Q: The target is a DUF3293 domain-containing protein from Acetobacteraceae: MVAAAQRWRAAYAATTYRARYRGRRVAVRLGQRGPGWVGQGAFVTGWNPRSVVQGRPANHRAQARLRAVLRGQGLRLAEGFGQPDDDHPGEPMLLAFPLRPALAARIGRAFRQNAVLLVAPRRPARLLWLR

The starting antibody Fv, numbered sequentially along each chain, is: VH: EVQLQESGPSLVKPSQTLSLTCSVTGDSITKGAWSWIRKFPGNKLEYMGYISSSGNTYYHPSLKSRISITRDTSKNQYYLQLNSVTTEDTATYYCARRRFFYWGQGTSVTVSS VL: DIVLTQSPATLSVTPGDSVSLSCRASQSVFLALHWYQQKSHESPRLLIKYIDVLESGIPSRFSGSGSGTDFTLSINSVETEDFGMYFCQQMGQYLSTFGGGTKLEIK

Computed backbone of the complex, before any changes:
């Protein structure tokens, strides 16, 4: 568990998280504050559970399920993308808001993710580690 | 600023191996992923493959049986080998950082008897 | 592979015209859609990244729009320096792909 967490923490810190919502853009990194119009939110994904590469059909189905879950919670969703600094292929993500950390954690665990990125306007963006 | 420069032969005979070198300056090739792209006569671009920061390689399925991308981190260079070339491999070859903010100038390669 | 289909193949215009170039993806590329210009005898130049983010140094007459699978590059009031090839590119998977290109030429 600790070794797995250490392995993935560096990758998350070296990633830029982007999203678009009705013409407005977000680009945030760990330690940066999110925009005020998002408020308290999170970047979540269903792509590649436990950081294990999946086939595209399985990943698309997982992402569709994630959208349905988030819509069912009444959350606003922005299509997003996480791009690593070392040019490793990025991952599709969703920025959901307003979203409390506890619900973000439950959703991330349900989709077998290692972490979710929490965003807030007055606090540095941080990982909520799920494993 | 990162700069890339292709080098290698401009003419290769059919059935031979095309070998190209990309020399990178301005940053270490261990910090990014590095691509080979080619442009055919008629202006079609093909993404041939890349080598990742950790040295893993990813190849276009149509080239998988005959392409090899390697690197030498001590020389800050990476390489393309394309085996068993035909006239259909005639193209301008580019090296580029995978994010595509940095492209080489391109090198024209003709495959002809 | 994600196929990108660009249309039209050729656009003939007079300087000062405004134009739109289309790129359609066979699957969603999320935000990972970029636009390049390539003039004769030059390397491709990045114009727009992530659908609609203008690259530093690119004139504001260029803009991008779209979502999901349908994307547009717009040039407001084409200038003579704008003639050349335009390619869309997806980066949403391990192997990138390019569209077939649109040639922008003087009428």
């Amino acid at each position: 568990m600790v070794a797995a967490a250490q392995r993935w923490r560096a990758a998350y810190a070296a990633t830029t998280y982007r999203a678009r919502y009705r013409g407005r853009r977000v680009a945030v990194r760990l330690g940066q504050r999110g925009p005020g119009w998002v408020g308290q939110g999170a970047f979540v994904t269903g792509w590649n559970p436990r950081s294990v590469v999946q086939g595209r059909p399985a990943n698309h189905r997982a992402q569709a399920r994630l959208r349905a879950v988030l819509r069912g919670q009444g959350l606003r969703l922005a299509e997003g993308f996480g791009q690593p600094d070392d040019d490793h292929p990025g991952e599709p993500m969703l920025l959901a808001f307003p979203l409390r950390p506890a619900l973000a954690a439950r959703i991330g665990r349900a989709f077998r993710q290692n972490a979710v990125l929490l965003v807030a306007p007055r606090r540095p963006a941080r990982l909520l580690w799920l494993r | 600023e990162v700069q890339l420069q292709e080098s290698g032969p401009s003419l290769v005979k059919p059935s031979q191996t095309l070998s190209l070198t990309c020399s990178v300056t301005g940053d270490s090739i261990t910090k990014g992923a590095w691509s080979w792209i080619r442009k055919f006569p008629g202006n079609k671009l093909e993404y041939m493959g890349y080598i990742s920061s950790s040295g893993n390689t990813y190849y276009h399925p149509s080239l998988k049986s005959r392409i090899s991308i390697t690197r030498d981190t001590s020389k800050n260079q990476y390489y393309l080998q394309l085996n068993s070339v035909t006239t259909e491999d005639t193209a301008t070859y580019y090296c580029a950082r995978r994010r595509f903010f940095y492209w080489g100038q391109g090198t024209s390669v003709t495959v002809s008897s | 592979d994600i196929v990108l289909t660009q249309s039209p193949a050729t656009l003939s215009v007079t300087p000062g015209d405004s134009v739109s170039l289309s790129c359609r993806a066979s699957q969603s590329v999320f935000l990972a859609l970029h636009w390049y210009q390539q003039k004769s005898h030059e390397s491709p130049r990045l114009l727009i990244k992530y659908i609609d983010v203008l690259e530093s140094g690119i004139p504001s007459r260029f803009s991008g729009s779209g979502s999901g699978t349908d994307f547009t590059l717009s040039i407001n009031s084409v200038e003579t320096e704008d003639f050349g090839m335009y390619f869309c590119q997806q980066m949403g998977q391990y192997l990138s792909t390019f569209g077939g290109g649109t040639k922008l030429e003087i009428k």

A: All structures and binding outcomes here are predicted by computer, with nothing measured in a laboratory.

Q: What happens with heavy-chain Ala33 to Pro and Arg97 to Glu, plus light-chain Leu31 to Val?

A: The candidate scores far below the start and has no reliable binding pose. Heavy-chain Ala33 (CDR-H1) hydrogen-bonds through its backbone to target Asp86 and Asp87, while Arg97 (CDR-H3) forms a salt bridge with Asp87. Proline lacks a backbone NH, and glutamate could repel that aspartate. Valine shortens light-chain Leu31 (CDR-L1), which lies across target Arg18 to Arg20 and Glu79 to Phe81. Any of these could be responsible.

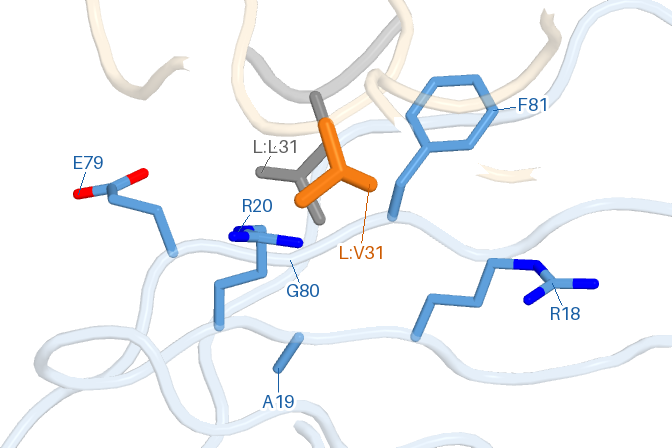
Light-chain Leu31 to Val, old side chain gray and new orange, with target Arg18, Arg20 and Phe81 among the blue residues. In every panel, a dashed line is a polar contact in that particular model; some don't hold up in repeat predictions, and the text doesn't count them.

Q: And heavy-chain Ala33 to Tyr with light-chain Gln93 to Ser?

A: This ranks better and becomes the running best. Heavy-chain Tyr33 keeps the backbone hydrogen bonds and extends to target His88, touching and hydrogen-bonding to it, although heavy-chain Ser53 loses its bond to target Asp86. Light-chain position 93 (CDR-L3) is marginal either way, so tyrosine is the likelier, though unproven, contributor.

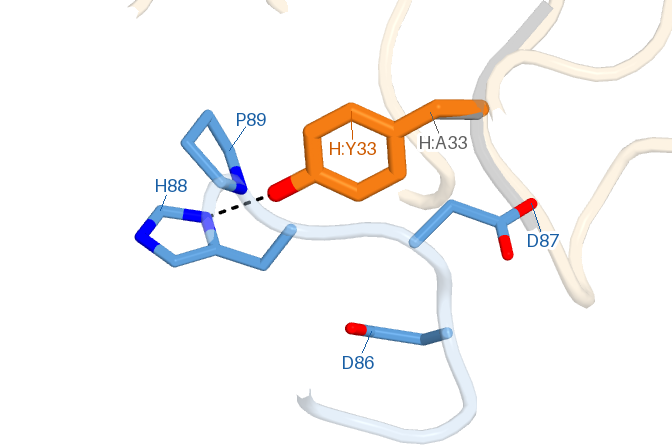
Heavy-chain Ala33 to Tyr beside target Asp86, Asp87, His88 and Pro89.

Q: What about light-chain Ser28 to Leu, Leu31 to Phe and Gly92 to Leu?

A: The calculation strongly disfavors them and finds no dependable pose. Light-chain Ser28 (CDR-L1) and Gly92 (CDR-L3) both make backbone hydrogen bonds to target Arg56 in the running best. Phenylalanine may be too bulky for Leu31's site, but the effects cannot be separated.

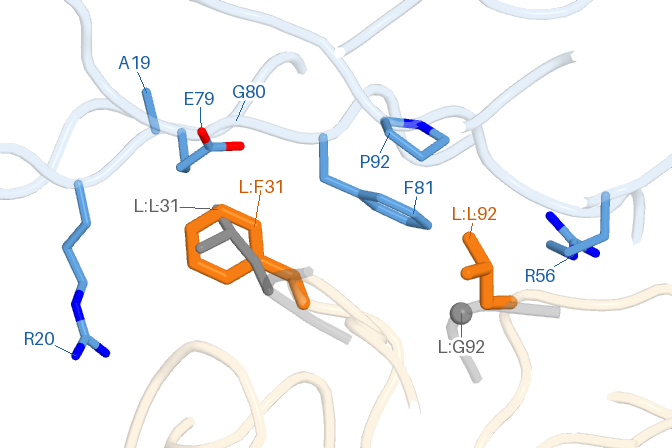
Light-chain Leu31 to Phe and Gly92 to Leu near target Arg20, Arg56, Phe81 and Pro92.

Q: How do heavy-chain Gly32 to Arg and light-chain Phe30 to Ile fare?

A: They rank far worse than the running best. In CDR-L1, light-chain Phe30 rests against target Trp47, His60, Phe81 and Pro92, whereas isoleucine meets only Glu79, plausibly leaving that largely hydrophobic patch uncovered. Heavy-chain Arg32 (CDR-H1), like glycine, only grazes the target's acidic loop.

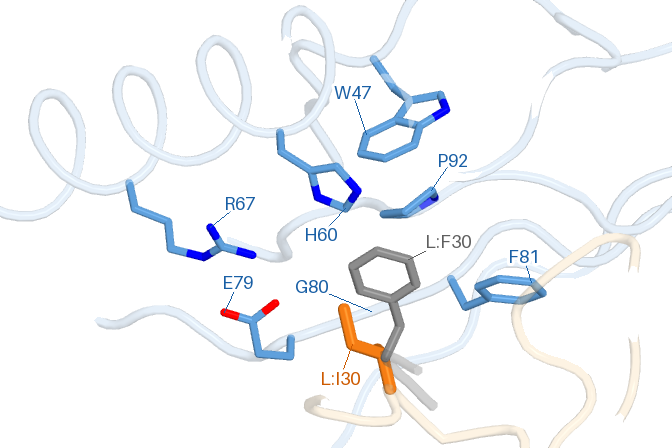
Light-chain Phe30 to Ile with target Trp47, His60, Glu79, Phe81 and Pro92.

Q: What of light-chain Tyr50 to Asn, Ile51 to Leu and Asp52 to His, in CDR-L2?

A: The candidate scores far below the running best, with no trustworthy pose. Light-chain Tyr50 normally covers target Arg18, Phe81 and Gln83, Ile51 touches Arg20, and Asp52 forms salt bridges with Arg20 and Arg25. Giving up both an aromatic ring and a negative charge probably suits this arginine-rich surface poorly.

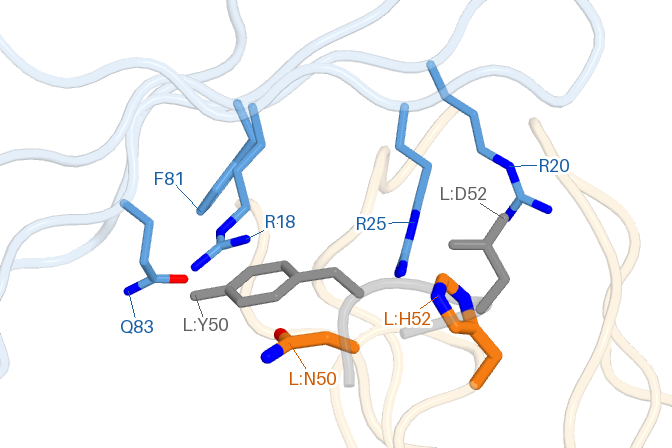
Light-chain Asp52 to His and Tyr50 to Asn near target Arg18, Arg20, Arg25 and Phe81.

Q: And light-chain Phe30 to Pro, Tyr50 to Phe and Tyr94 to Val?

A: These are heavily disfavored. Light-chain Phe50 preserves tyrosine's contacts, but Pro30 keeps only target Pro92, and Val94 (CDR-L3) scarcely reaches target Pro89, which tyrosine lay against. The heavy chain also loses contacts with target Asp86 and Asp87, suggesting a wider loosening.

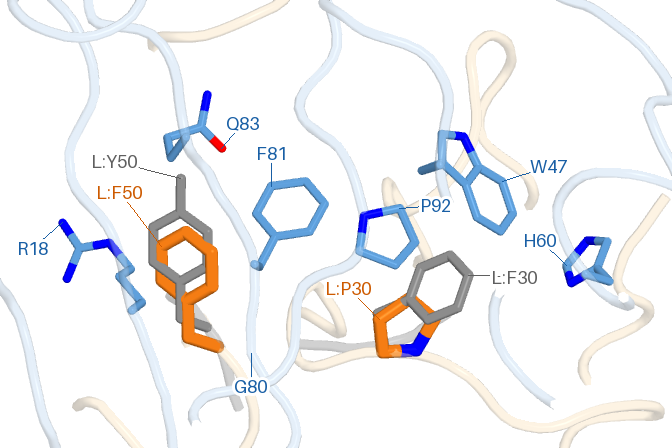
Light-chain Phe30 to Pro and Tyr50 to Phe with target Arg18, Trp47, Phe81 and Pro92.

Q: What follows from heavy-chain Tyr33 to Trp, with light-chain Asp52 to Gly and Ser93 to Phe?

A: The result ranks much worse. Light-chain Gly52 forfeits the salt bridges to target Arg20 and Arg25. Heavy-chain Trp33 reaches target Pro89 but loses the hydrogen bonds to Asp86 and His88. Light-chain Phe93 gains contact with target Trp47, apparently too little compensation.

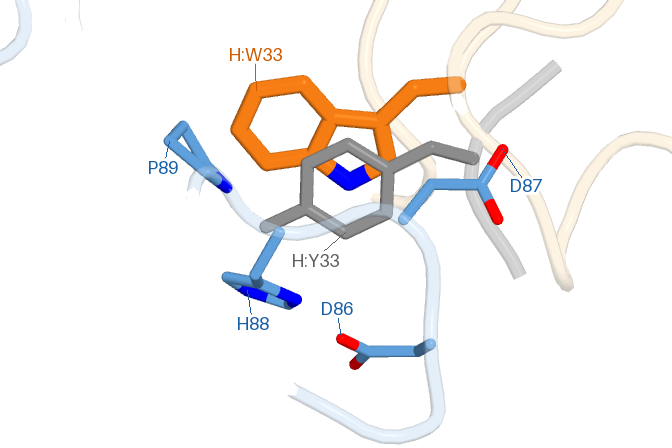
Heavy-chain Tyr33 to Trp beside target Asp86, Asp87, His88 and Pro89.

Q: How about light-chain Phe30 to Ser, Gly92 to Leu and Tyr94 to Pro?

A: The calculation favors this candidate, making it the running best. Light-chain Ser30 hydrogen-bonds to the backbone of target Gly80. Leu92 trades glycine's bond to target Arg56 for contact with Trp47 and Pro92, and Pro94 stays against target Pro89. Leucine seems to take over part of Phe30's hydrophobic role, so these substitutions may depend on each other.

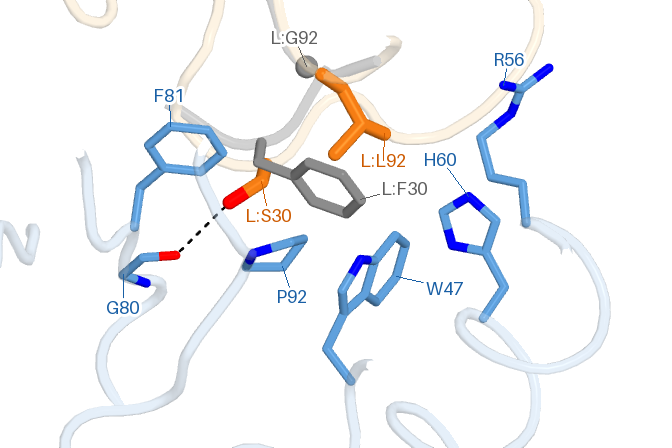
Light-chain Phe30 to Ser and Gly92 to Leu with target Trp47, Arg56, Gly80 and Pro92.

Q: What do heavy-chain Tyr50 to Val and light-chain Val53 to Phe do?

A: They score below the running best. Light-chain Phe53 (CDR-L2) leans on target Arg18 and Arg25, which valine only brushed. Heavy-chain Val50 (CDR-H2) loses tyrosine's faint contact with target Pro89, and heavy-chain Arg98 leaves that proline too. The tyrosine may therefore support its neighbors.

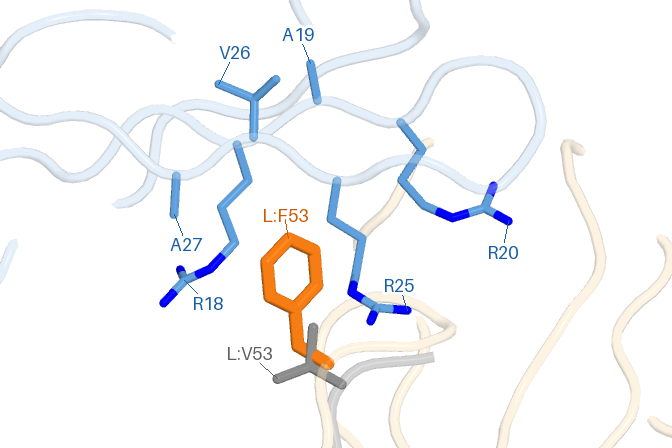
Light-chain Val53 to Phe near target Arg18, Arg20 and Arg25.

Q: And heavy-chain Arg98 to Tyr with light-chain Tyr50 to Gln?

A: This pair ranks far worse. Heavy-chain Arg98 (CDR-H3) hydrogen-bonds to the backbone of target Asp87 and lies against Pro89, while tyrosine hardly engages either. Light-chain Gln50 gains a backbone hydrogen bond to target Arg25 but abandons Arg18 and Phe81. Both losses plausibly matter.

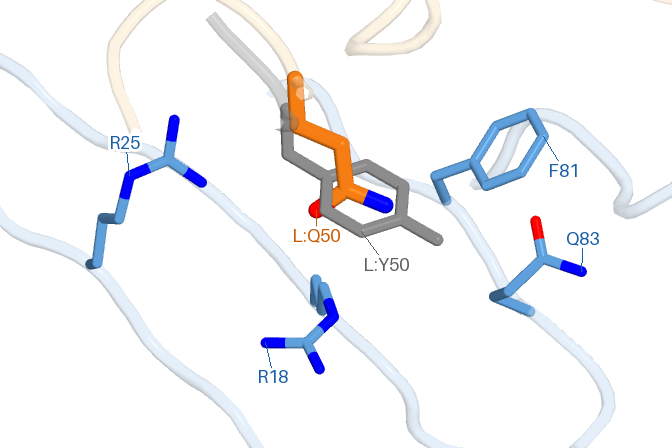
Light-chain Tyr50 to Gln with target Arg18, Arg25, Phe81 and Gln83.

Q: What about heavy-chain Arg97 to Lys, with light-chain Leu31 to Asn and Tyr50 to Trp?

A: The calculation strongly disfavors the set, and no credible pose emerges. Lysine keeps the charge that paired with target Asp87, but not arginine's geometry. Asparagine puts a polar group in leucine's place, and tryptophan may crowd tyrosine's site by target Arg18 and Phe81. The cause remains unresolved.

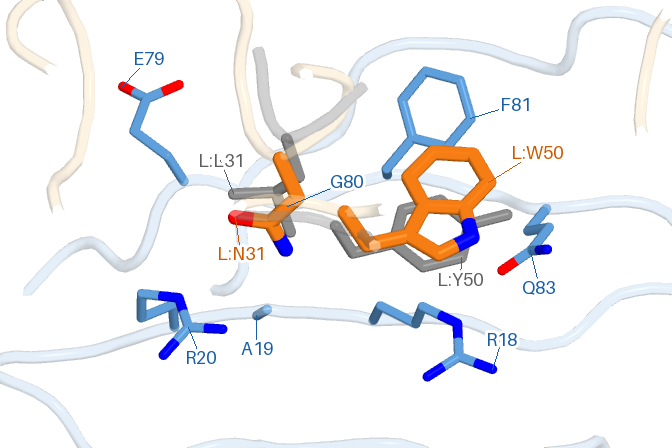
Light-chain Leu31 to Asn and Tyr50 to Trp near target Arg18, Arg20 and Phe81.

Q: How do heavy-chain Gly32 to Lys and Arg99 to Ser, plus light-chain Gln27 to Glu, compare?

A: They score above the running best and replace it. Light-chain Glu27 (CDR-L1) turns a hydrogen bond with target Arg56 into a salt bridge and keeps the bond to His60. Heavy-chain Lys32 settles against target Asp86 and Asp87, where its positive charge should suit. Heavy-chain Ser99 (CDR-H3) still touches Asp87 without arginine's salt bridge, so that bridge appears dispensable here. Light-chain Ser30 also gains a hydrogen bond to target Glu79, while heavy-chain Tyr33 loses its bond to His88.

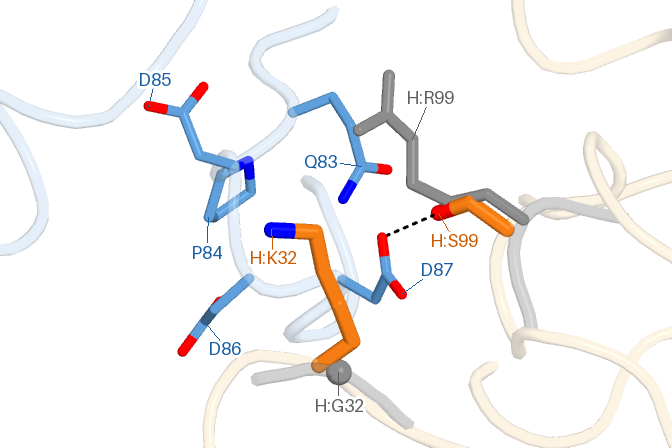
Heavy-chain Arg99 to Ser and Gly32 to Lys beside target Gln83, Asp85, Asp86 and Asp87.

Q: And heavy-chain Ser99 to Pro with light-chain Ser30 to His?

A: The candidate ranks much worse. Light-chain His30 hydrogen-bonds to target His60 and Glu79 but loses serine's bond to Gly80. Heavy-chain Pro99 still meets target Asp87, yet heavy-chain Lys32 and Arg97 no longer nestle against it. Proline may distort CDR-H3, though these contacts do not clearly explain so large a drop.

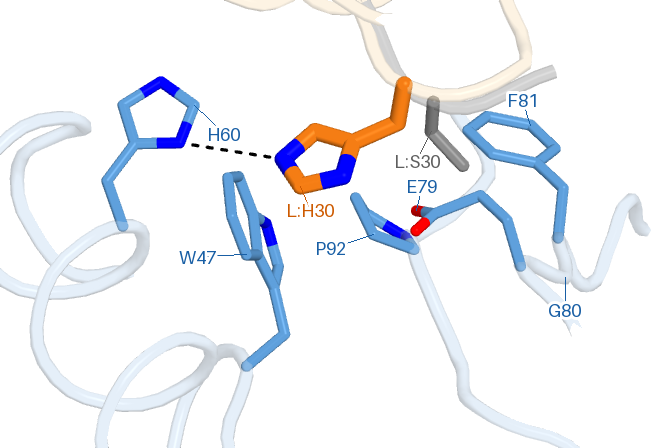
Light-chain Ser30 to His with target His60, Glu79, Gly80 and Pro92.

Q: What happens with light-chain Leu31 to Val, Tyr50 to Leu and Ser93 to Asp?

A: These score far below the running best. Light-chain Val31 retains only target Gly80 and Phe81, and Leu50 keeps Arg18 but loses Phe81. Light-chain Asp93 gains a salt bridge to target Arg56, which seemingly cannot offset the reduced coverage.

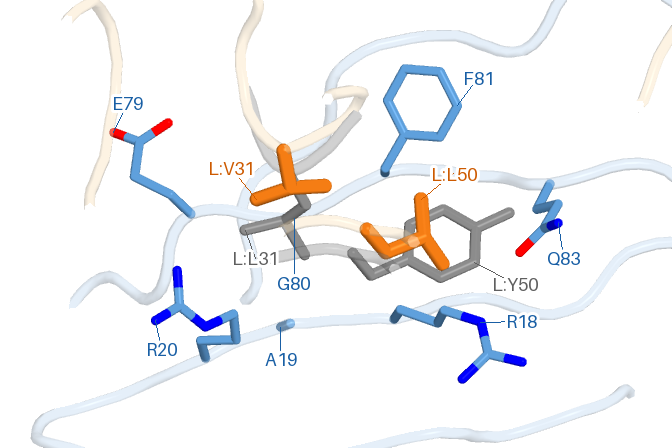
Light-chain Leu31 to Val and Tyr50 to Leu near target Arg18, Arg20, Gly80 and Phe81.

Q: Which design is best overall?

A: It carries heavy-chain Lys32, Tyr33 and Ser99 with light-chain Glu27, Ser30, Leu92, Ser93 and Pro94. It ranks far better than the start, and its interface is confidently predicted: VH: EVQLQESGPSLVKPSQTLSLTCSVTGDSITKKYWSWIRKFPGNKLEYMGYISSSGNTYYHPSLKSRISITRDTSKNQYYLQLNSVTTEDTATYYCARRSFFYWGQGTSVTVSS VL: DIVLTQSPATLSVTPGDSVSLSCRASESVSLALHWYQQKSHESPRLLIKYIDVLESGIPSRFSGSGSGTDFTLSINSVETEDFGMYFCQQMLSPLSTFGGGTKLEIK

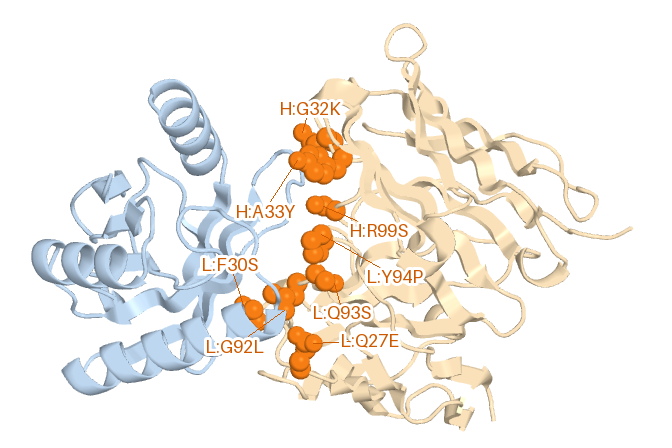
The final complex, target pale blue and binder pale orange, with side chains that differ from the start as orange spheres.

Q: What does this target want from a binder?

A: Around target Asp86 to Pro89, the predictions favor heavy-chain Arg97 and Arg98, lysine at 32, and tyrosine at 33 with its backbone hydrogen bonds. Serine suffices at 99.

On the target's strands, they favor light-chain Leu31 and Tyr50 against Arg18 and Phe81, and an acidic Asp52 facing Arg20 and Arg25. They also favor light-chain Glu27 opposite target Arg56, and a small, polar Ser30 paired with a hydrophobic Leu92 over target Trp47 and Pro92.

The predictions argue against replacing heavy-chain Arg97 or Arg98, or light-chain Leu31, Tyr50 or Asp52, even conservatively, and against proline at heavy-chain 33 or 99. Substitutions always came in groups, so each individual preference remains an inference.